# Fitting a helical minibinder to a DUF2442 domain

This site poses a mixed chemical problem. Its loops present aromatic and aliphatic side chains that are favorable to bury, but among them lie charged groups and backbone atoms that need polar partners once water is displaced. The target is a DUF2442 domain-containing protein from Hymenobacteraceae, and the binder is an 84-residue helical miniprotein. All structures and outcomes here are computed by a structural model, so they are plausible but untested by experiment.

Target sequence: MKFIVIPPAAKASSQYVRVESAQLVAPYTLAITFNTGETRTVDFGPFLRASHHPAVRAYLDEARFQEFEVVGGNLNWHDYDLIFPVADLYAGSIS

Starting binder: RFSEEDLERRVEALAESGDLPAARWILARMLQVRAADDPDADARLIQLAADLERILEDYERRGRRVPGSWRGVVRRYLELAEAQ

Co-folded model of the target and the binder:
């Protein structure tokens, strides 16, 4: 593939922050890239450990935590069983 | 149009239904932002509504059932944001 000219997106949704990709970089820690071009490193460990919700604490299992996916501009686990607002991910305010 | 109080009541009822349990995290955040009376609340609500809309679109694409009431809630928040 040499060069591809892609027309600009016509939808206004591009003006909102959304997740483009995420990568596990340490236990419970993701490097998250946004449509702004920025990458933020977010450690979910403190949130998971502080939660009293068994459904949330289940993600302290590292194998389960690794099964995150980015779909439709949202970072989520297991068909949105766990999800965080994109603005909170961008700000690093996980609580 | 509906009042902001009616919207908040509808969002709370949907969160309690459990029909889209993951979406309840976003809806609960919307209620929290509204209650805080934050000067940035409208911008936060717009972003949260966009997050929720993308979840609903993904459910639709995958053939998952999405209750019509959830769509109405999202649309009302986005309409409110456009009026600002």
């Amino acid at each position: 593939m040499k060069f591809i000219v892609i027309p600009p997106a016509a939808k206004a949704s591009s003006q909102y922050v959304r997740v483009e990709s995420a990568q596990l970089v340490a236990p419970y820690t993701l490097a998250i890239t946004f449509n702004t071009g920025e990458t933020r490193t977010v450690d979910f460990g403190p949130f998971l450990r502080a939660s009293h919700h068994p459904a949330v604490r289940a993600y302290l299992d590292e194998a389960r935590f690794q099964e995150f996916e980015v779909v439709g501009g949202n970072l989520n686990w297991h068909d949105y069983d766990l999800i965080f607002p994109v603005a909170d991910l961008y700000a690093g305010s996980i609580s | 149009r509906f009042s902001e109080e009616d919207l908040e009541r509808r969002v709370e009822a949907l969160a309690e239904s459990g029909d889209l349990p993951a979406a309840r995290w976003i809806l609960a955040r919307m209620l929290q932002v509204r209650a805080a009376d934050d000067p940035d609340a409208d911008a936060r609500l717009i972003q949260l509504a966009a997050d929720l809309e993308r979840i609903l679109e993904d459910y639709e694409r995958r053939g998952r059932r999405v209750p019509g009431s959830w769509r109405g809630v999202v649309r009302r928040y986005l309409e409110l944001a456009e009026a600002q």

The binder docks through its second and third helices, covering the target's Tyr16, Tyr80, Ile83 and Pro85 and forming salt bridges to its Asp79 and Asp88. Each variant is built on and compared with the reference, the best design so far. Swapped residues always belong to the binder.

## 1. Trp25 to Glu, Asp51 to Glu

Trp25, in helix 2, rests on target Val56 and Ile83 and hydrogen-bonds to the Asp81 backbone. Asp51, in helix 3, lies against target Val86, bonds to its backbone, and uses its own backbone to bond to Asn74.

The variant ranks far lower, and the model cannot place it reliably. Putting a charge on a hydrophobic patch and lengthening a closely fitted acid could each be responsible.

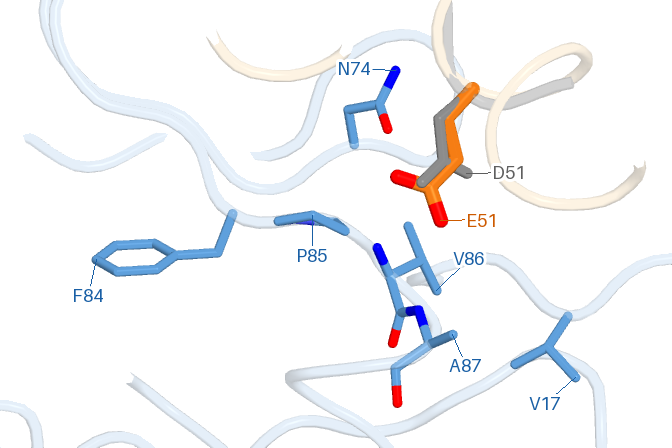
Asp51 to Glu near target Asn74 and Val86, overlaid on the earlier pose, with the old side chain gray, the new one orange and target residues blue. Throughout, dashed lines are the polar contacts of just the one model drawn; the discussion ignores those that don't recur across predictions.

## 2. Asp58 to Asn, Arg62 to Ile

In helix 3, Asp58 touches target Val71 and Tyr80, hydrogen-bonding to the tyrosine, while Arg62 forms a salt bridge with target Asp79.

Predicted binding is much worse, with no trustworthy docking. Isoleucine cannot make the salt bridge and asparagine is a weaker acceptor than aspartate, so either swap may contribute.

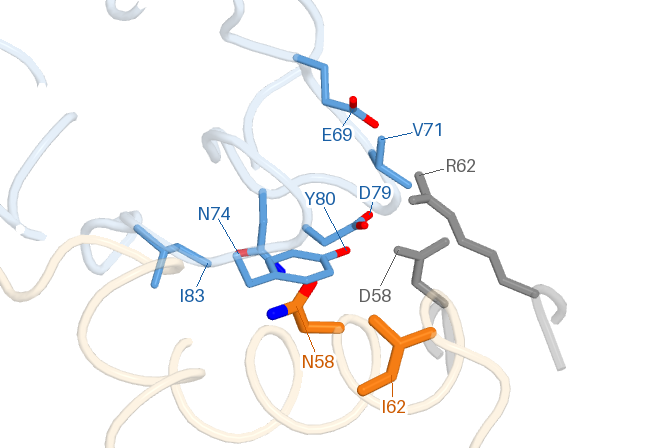
Asp58 to Asn and Arg62 to Ile, overlaid on the earlier pose, near target Val71, Asp79 and Tyr80.

## 3. Asp51 to Glu, Asp58 to Gly

These helix 3 acids engage separate target patches: Asp51 meets Asn74 and Val86, and Asp58 meets Val71 and Tyr80.

The pair ranks far lower and yields no dependable complex. Glycine removes a side chain and tends to loosen helices. Glu51 now appears in two poor variants, though neither isolates it.

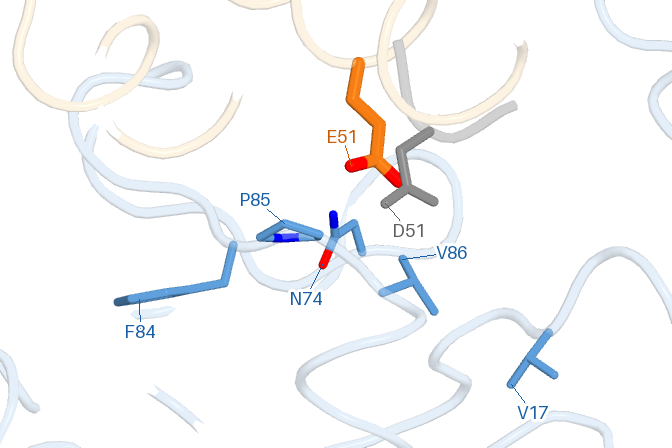
Asp51 to Glu beside target Asn74, Pro85 and Val86.

## 4. Trp25 to Arg, Arg44 to Leu

Trp25 covers target Val56 and Ile83 and bonds to the Asp81 backbone. Arg44, in helix 3, has no persistent contact.

This variant ranks higher and becomes the reference. Arg25 lies along target Phe47, Ile83 and Phe84 and hydrogen-bonds to the Ile83 backbone. Leu44 grazes target Ala87, and binder Arg54 gains contact with target Arg18. Arginine plausibly fits because its hydrocarbon stem covers nonpolar surface while its tip donates to a carbonyl, but the credit belongs to the pair.

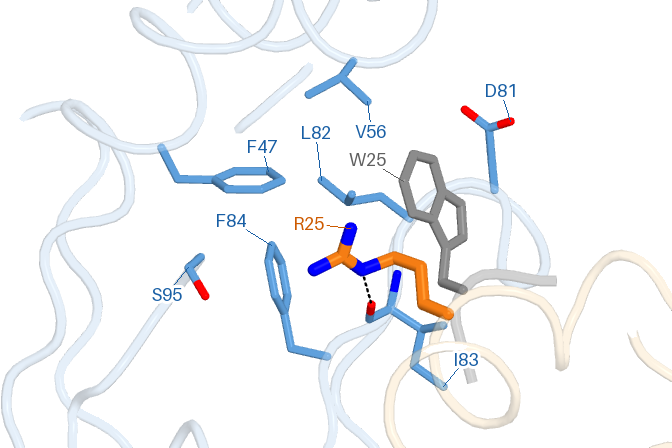
Trp25 to Arg among target Phe47, Val56, Ile83 and Phe84.

## 5. Glu53 to Leu, Arg54 to Asp

Glu53, in helix 3, touches target Ser13 and bonds to its backbone. Arg54 spans target Arg18, Gly72 and Gly73 and hydrogen-bonds to Asn74.

The design is predicted to bind worse. Asp54 forms a salt bridge with target Arg18, but Leu53 makes no lasting contact, the binder moves, and Asp51 loses its bond to target Asn74. The new charge pair apparently cannot repay these losses.

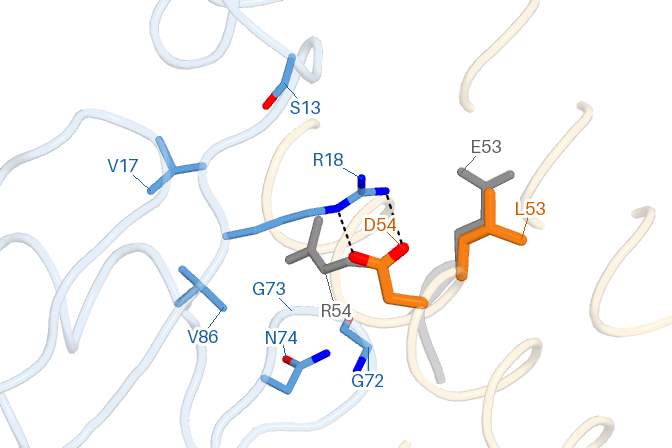
Glu53 to Leu and Arg54 to Asp near target Ser13, Arg18 and Asn74.

## 6. Gln47 to Trp

Gln47, in helix 3, leans on target Val17 and hydrogen-bonds to its backbone.

This single swap ranks far lower, leaving the docking uncertain. A bulky, rigid indole probably cannot reproduce the fit of a slender amide against that backbone.

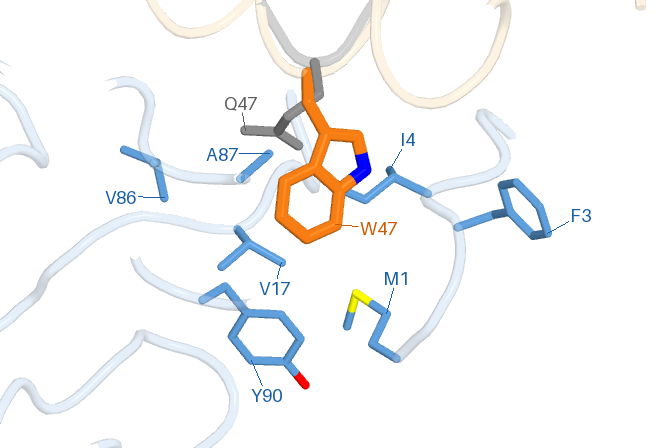
Gln47 to Trp near target Val17, Val86 and Tyr90.

## 7. Leu44 to Ile, Glu57 to Gly

Both helix 3 residues are peripheral, with Leu44 brushing target Ala87 and Glu57 brushing target Ser13.

The ranking falls sharply. Ile44 just reaches target Phe3, Gly57 has no stable partner, and binder Arg54 leaves target Gly73. Both new residues favor helices less than the old ones, which may unsettle this interface helix.

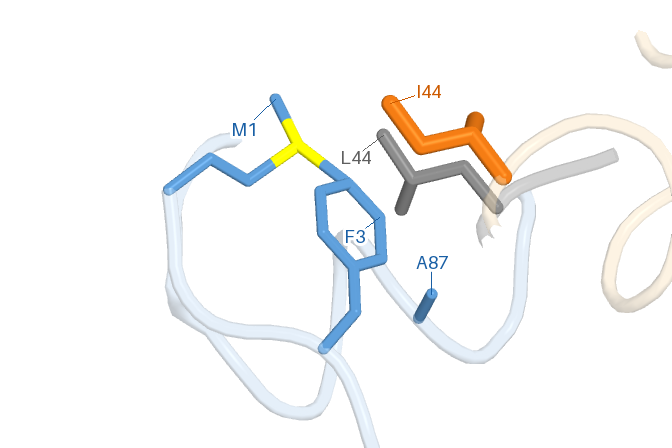
Leu44 to Ile near target Phe3 and Ala87.

## 8. Arg34 to Leu

Arg34 sits in helix 2 without a regular target partner.

The leucine version is predicted to bind better and takes over as the reference. Leu34 has no regular partner either, so contacts do not explain the gain.

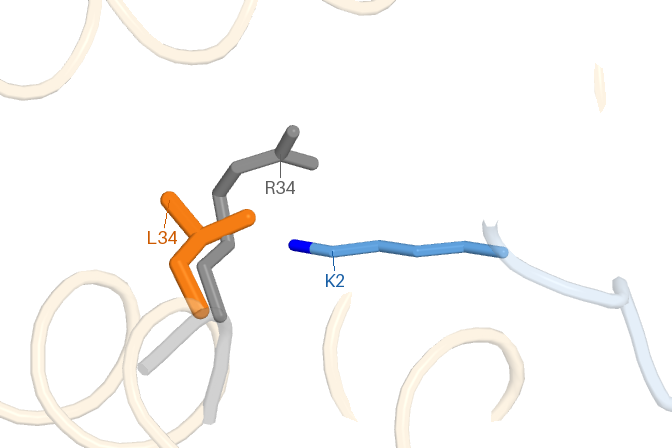
Arg34 to Leu with target Lys2.

## 9. Asp42 to His

Asp42, early in helix 3, makes no sustained contact with the target.

Histidine ranks far lower. It adds no contact, yet the binder's position changes. Aspartate often stabilizes the beginning of a helix, so the cost may be structural.

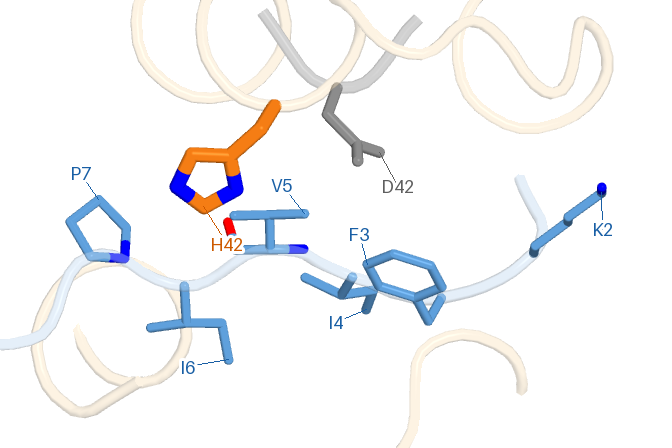
Asp42 to His near the target's Lys2 to Pro7 segment.

## 10. Asp42 to Glu, Leu80 to Phe

Neither Asp42 nor Leu80, in the binder's fourth helix, consistently touches the target.

Together the swaps are predicted to bind much worse. The replacements also lack contacts, leaving the cause unclear; altered packing within the binder is one possibility.

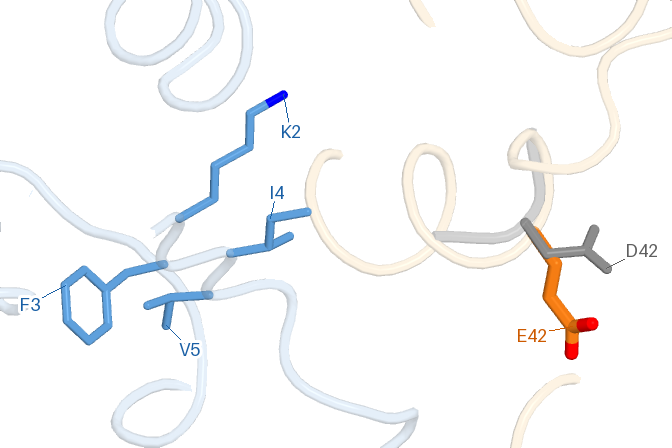
Asp42 to Glu near target Lys2, Phe3, Ile4 and Val5.

## 11. Arg29 to Tyr, Leu78 to Phe

Arg29, in helix 2, lies against target Pro85 and forms a salt bridge with Asp88. Leu78, in helix 4, touches target Tyr16.

The variant ranks far lower, with no reliable binding arrangement. Tyrosine gives up the charge pair, and either ring could crowd its surroundings.

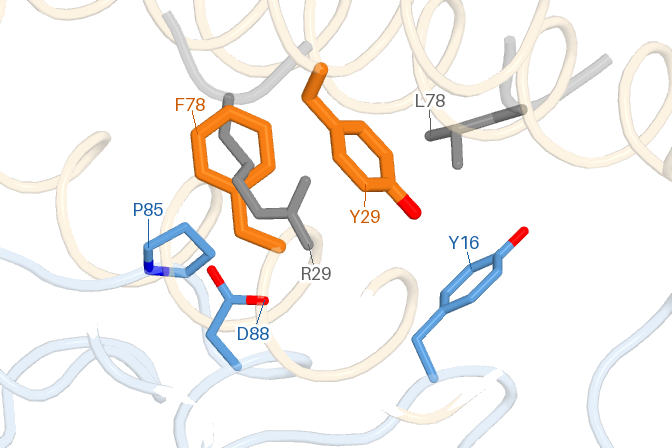
Arg29 to Tyr and Leu78 to Phe, overlaid on the earlier pose, with target Tyr16, Pro85 and Asp88.

## 12. Leu48 to Ile, Tyr59 to Arg

Along helix 3, Leu48 sits on target Pro85 and Tyr59 on target Tyr80.

The combination ranks much lower. Arg59 still touches target Tyr80 and adds a salt bridge to Asp79, but Ile48 hardly reaches Pro85. As the binder shifts, its Ile26 gains target Ile83, its Ile55 trades Ile83 for Asn74, and its Arg54 loses Gly73 and the Asn74 bond. The disrupted fit seems to outweigh the extra salt bridge.

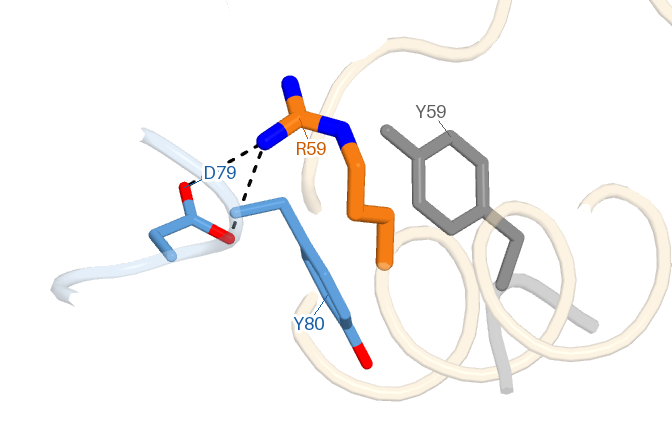
Tyr59 to Arg beside target Asp79 and Tyr80.

## 13. Glu8 to Thr, Arg29 to Lys

Glu8, in helix 1, has no steady partner. Arg29 contacts target Pro85 and pairs with Asp88.

Predicted binding is far worse. Lys29 keeps the proline contact and salt bridge, but the pose changes and binder Arg54 loses a bond to the target's Gly72 backbone. Charge alone may not replace arginine's broad tip, although Thr8 could also weaken its helix.

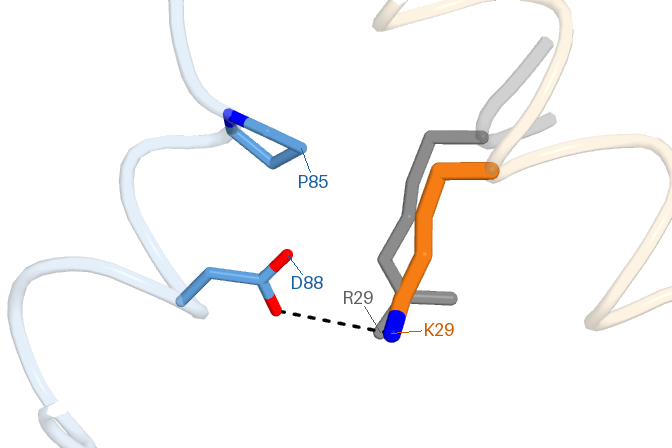
Arg29 to Lys with target Pro85 and Asp88.

## 14. Asp58 to Ala

Asp58 lies against target Val71 and hydrogen-bonds to Tyr80.

Alanine ranks far lower. It touches target Asp79 and Tyr80 but cannot make that bond. The binder repositions, gaining contacts to target His53 and between Arg54 and target Tyr80, while its Ala22, Arg29 and Ala50 lose packing on target Tyr80, Asp88 and Tyr16, respectively. The carboxylate likely holds the binder in register, which also fits the Asn and Gly variants.

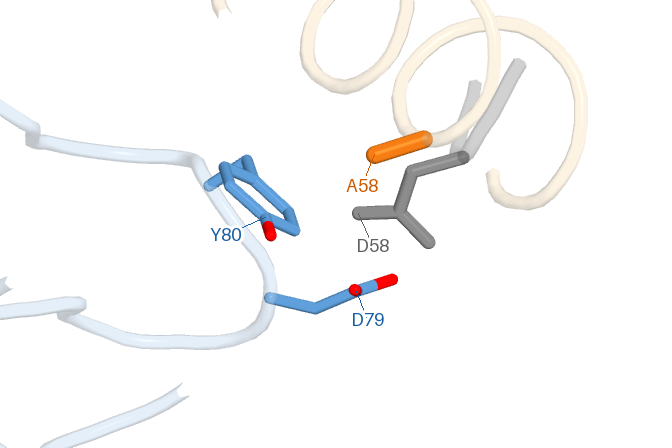
Asp58 to Ala near target Asp79 and Tyr80, with the old binder overlaid on the new pose.

## 15. Glu4 to Asp, Glu12 to Ala

Glu4, in the opening loop, and Glu12, in helix 1, both lack lasting target contacts.

The pair ranks higher and is the new reference. Neither replacement engages the target, though the pose shifts and binder Arg54 loses its bond to the target's Gly72 backbone. That bond is evidently dispensable, and the contacts leave the improvement unexplained.

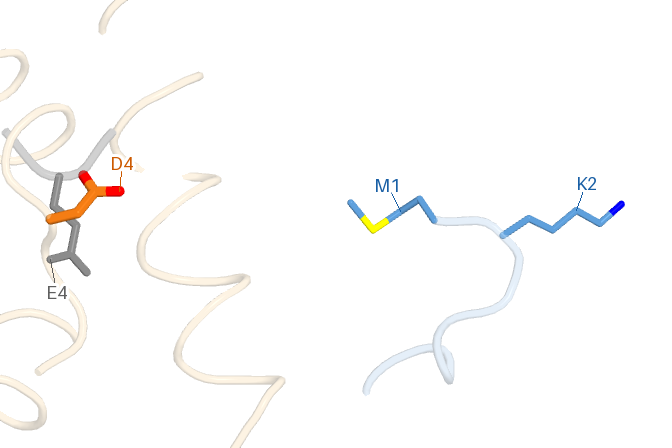
Glu4 to Asp with target Met1 and Lys2.

## 16. Ala28 to Ser, Asp42 to Glu

Ala28, in helix 2, and Asp42, in helix 3, have no consistent target partners.

This variant ranks lower. Neither swap adds a contact, and binder Leu78 loses target Tyr16. Every replacement of Asp42 has accompanied a decline, suggesting a structural role, but Ser28 may contribute here.

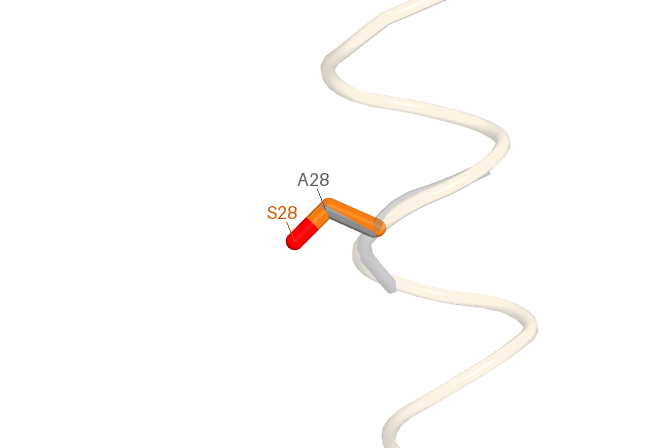
Ala28 to Ser, with no target residue near enough to draw.

## 17. Gln32 to Glu, Pro67 to Arg

Neither Gln32, in helix 2, nor Pro67, in a loop, regularly meets the target.

The result is predicted to bind worse. The new residues make no steady contacts that would explain this, though losing proline might loosen the loop.

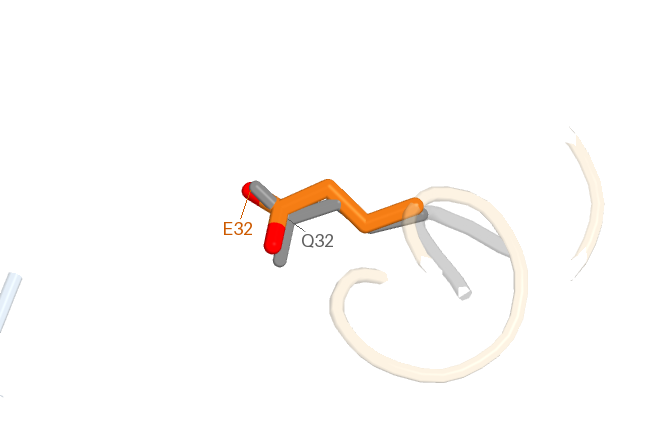
Gln32 to Glu, with no target residue in drawing range.

## 18. Leu20 to Glu, Leu56 to Ile

Leu20, in a loop, and Leu56, in helix 3, have no stable target contacts.

The design ranks far lower. The replacements gain no partners, and the binder shifts. Its Arg54 regains the target's Gly72 backbone but leaves Gly73, while Arg25 and Asp51 lose their bonds to target Ser95 and Asn74. Disturbed internal packing may be spreading to the interface.

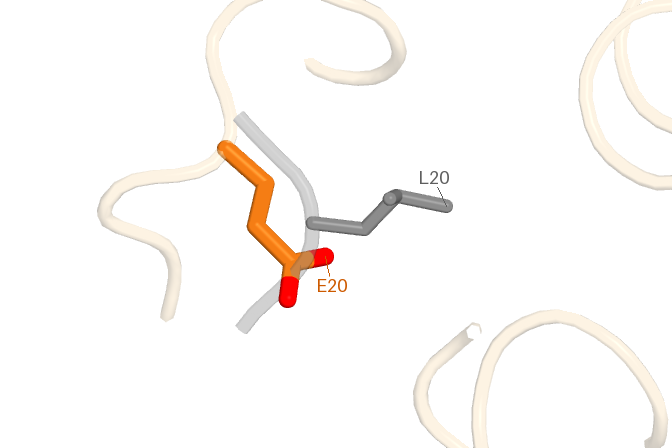
Leu20 to Glu, with no target residue close enough to show.

## 19. Arg25 to Glu

Arg25 covers target Phe47, Ile83 and Phe84 and bonds to the backbones of Ile83 and Ser95.

Glutamate is predicted to bind far worse, keeping only the Ile83 packing. Binder Gln47 and Arg54 gain contacts with target Val17 and Gly72, without compensating. Unlike tryptophan and arginine, glutamate offers little nonpolar surface and no side-chain donor, which likely explains the loss.

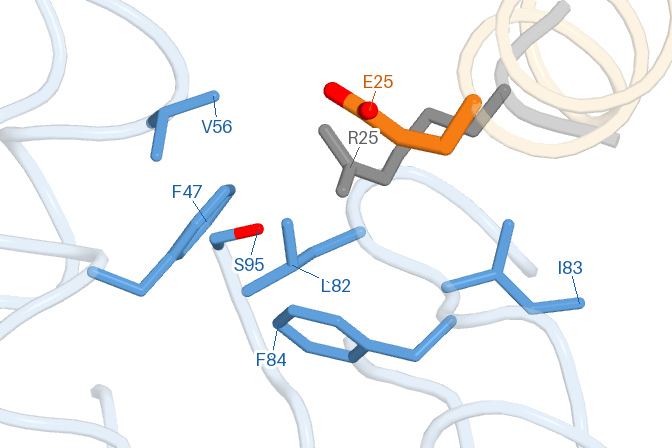
Arg25 to Glu among target Phe47, Ile83, Phe84 and Ser95.

## What this target wants

The best design is variant 15, which ranks far higher than the start and has a confidently modelled interface. It carries Glu4 to Asp, Glu12 to Ala, Trp25 to Arg, Arg34 to Leu and Arg44 to Leu.

Final binder: RFSDEDLERRVAALAESGDLPAARRILARMLQVLAADDPDADALLIQLAADLERILEDYERRGRRVPGSWRGVVRRYLELAEAQ

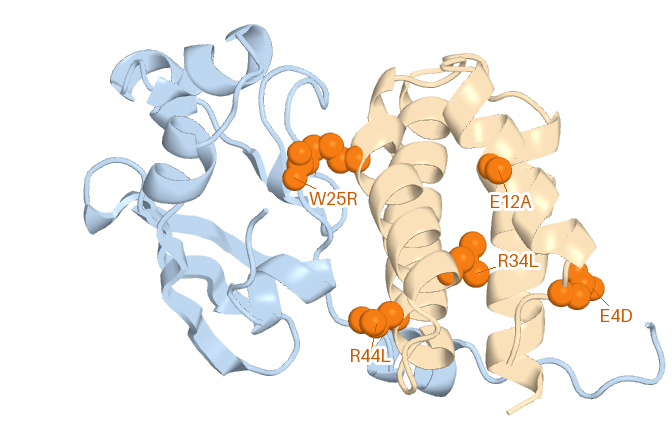
The final complex, with the target pale blue, the binder pale orange and side chains changed from the start as orange spheres.

The predictions favor a long hydrogen-bond donor at binder position 25, covering target Phe47, Ile83 and Phe84 while reaching the backbone. They also favor a slim amide at 47 against target Val17 and aspartate at 58 against target Tyr80. Single swaps support each of these choices.

Paired swaps suggest keeping binder Asp51 and Arg54 around target Asn74, Arg29 opposite target Asp88, and Arg62 opposite target Asp79, which binder Arg64 also engages. Nonpolar cover comes from binder Ala22, Ile55 and Tyr59 on target Tyr80, Ile26 and Leu48 on target Pro85, and Ile46, Ala50 and Leu78 on target Tyr16.

The predictions argue against an acid at 25, a bulky ring at 47, and replacing Asp42 or Asp58. They also discourage glycine in helix 3 and new salt bridges that come at the expense of existing packing and hydrogen bonds.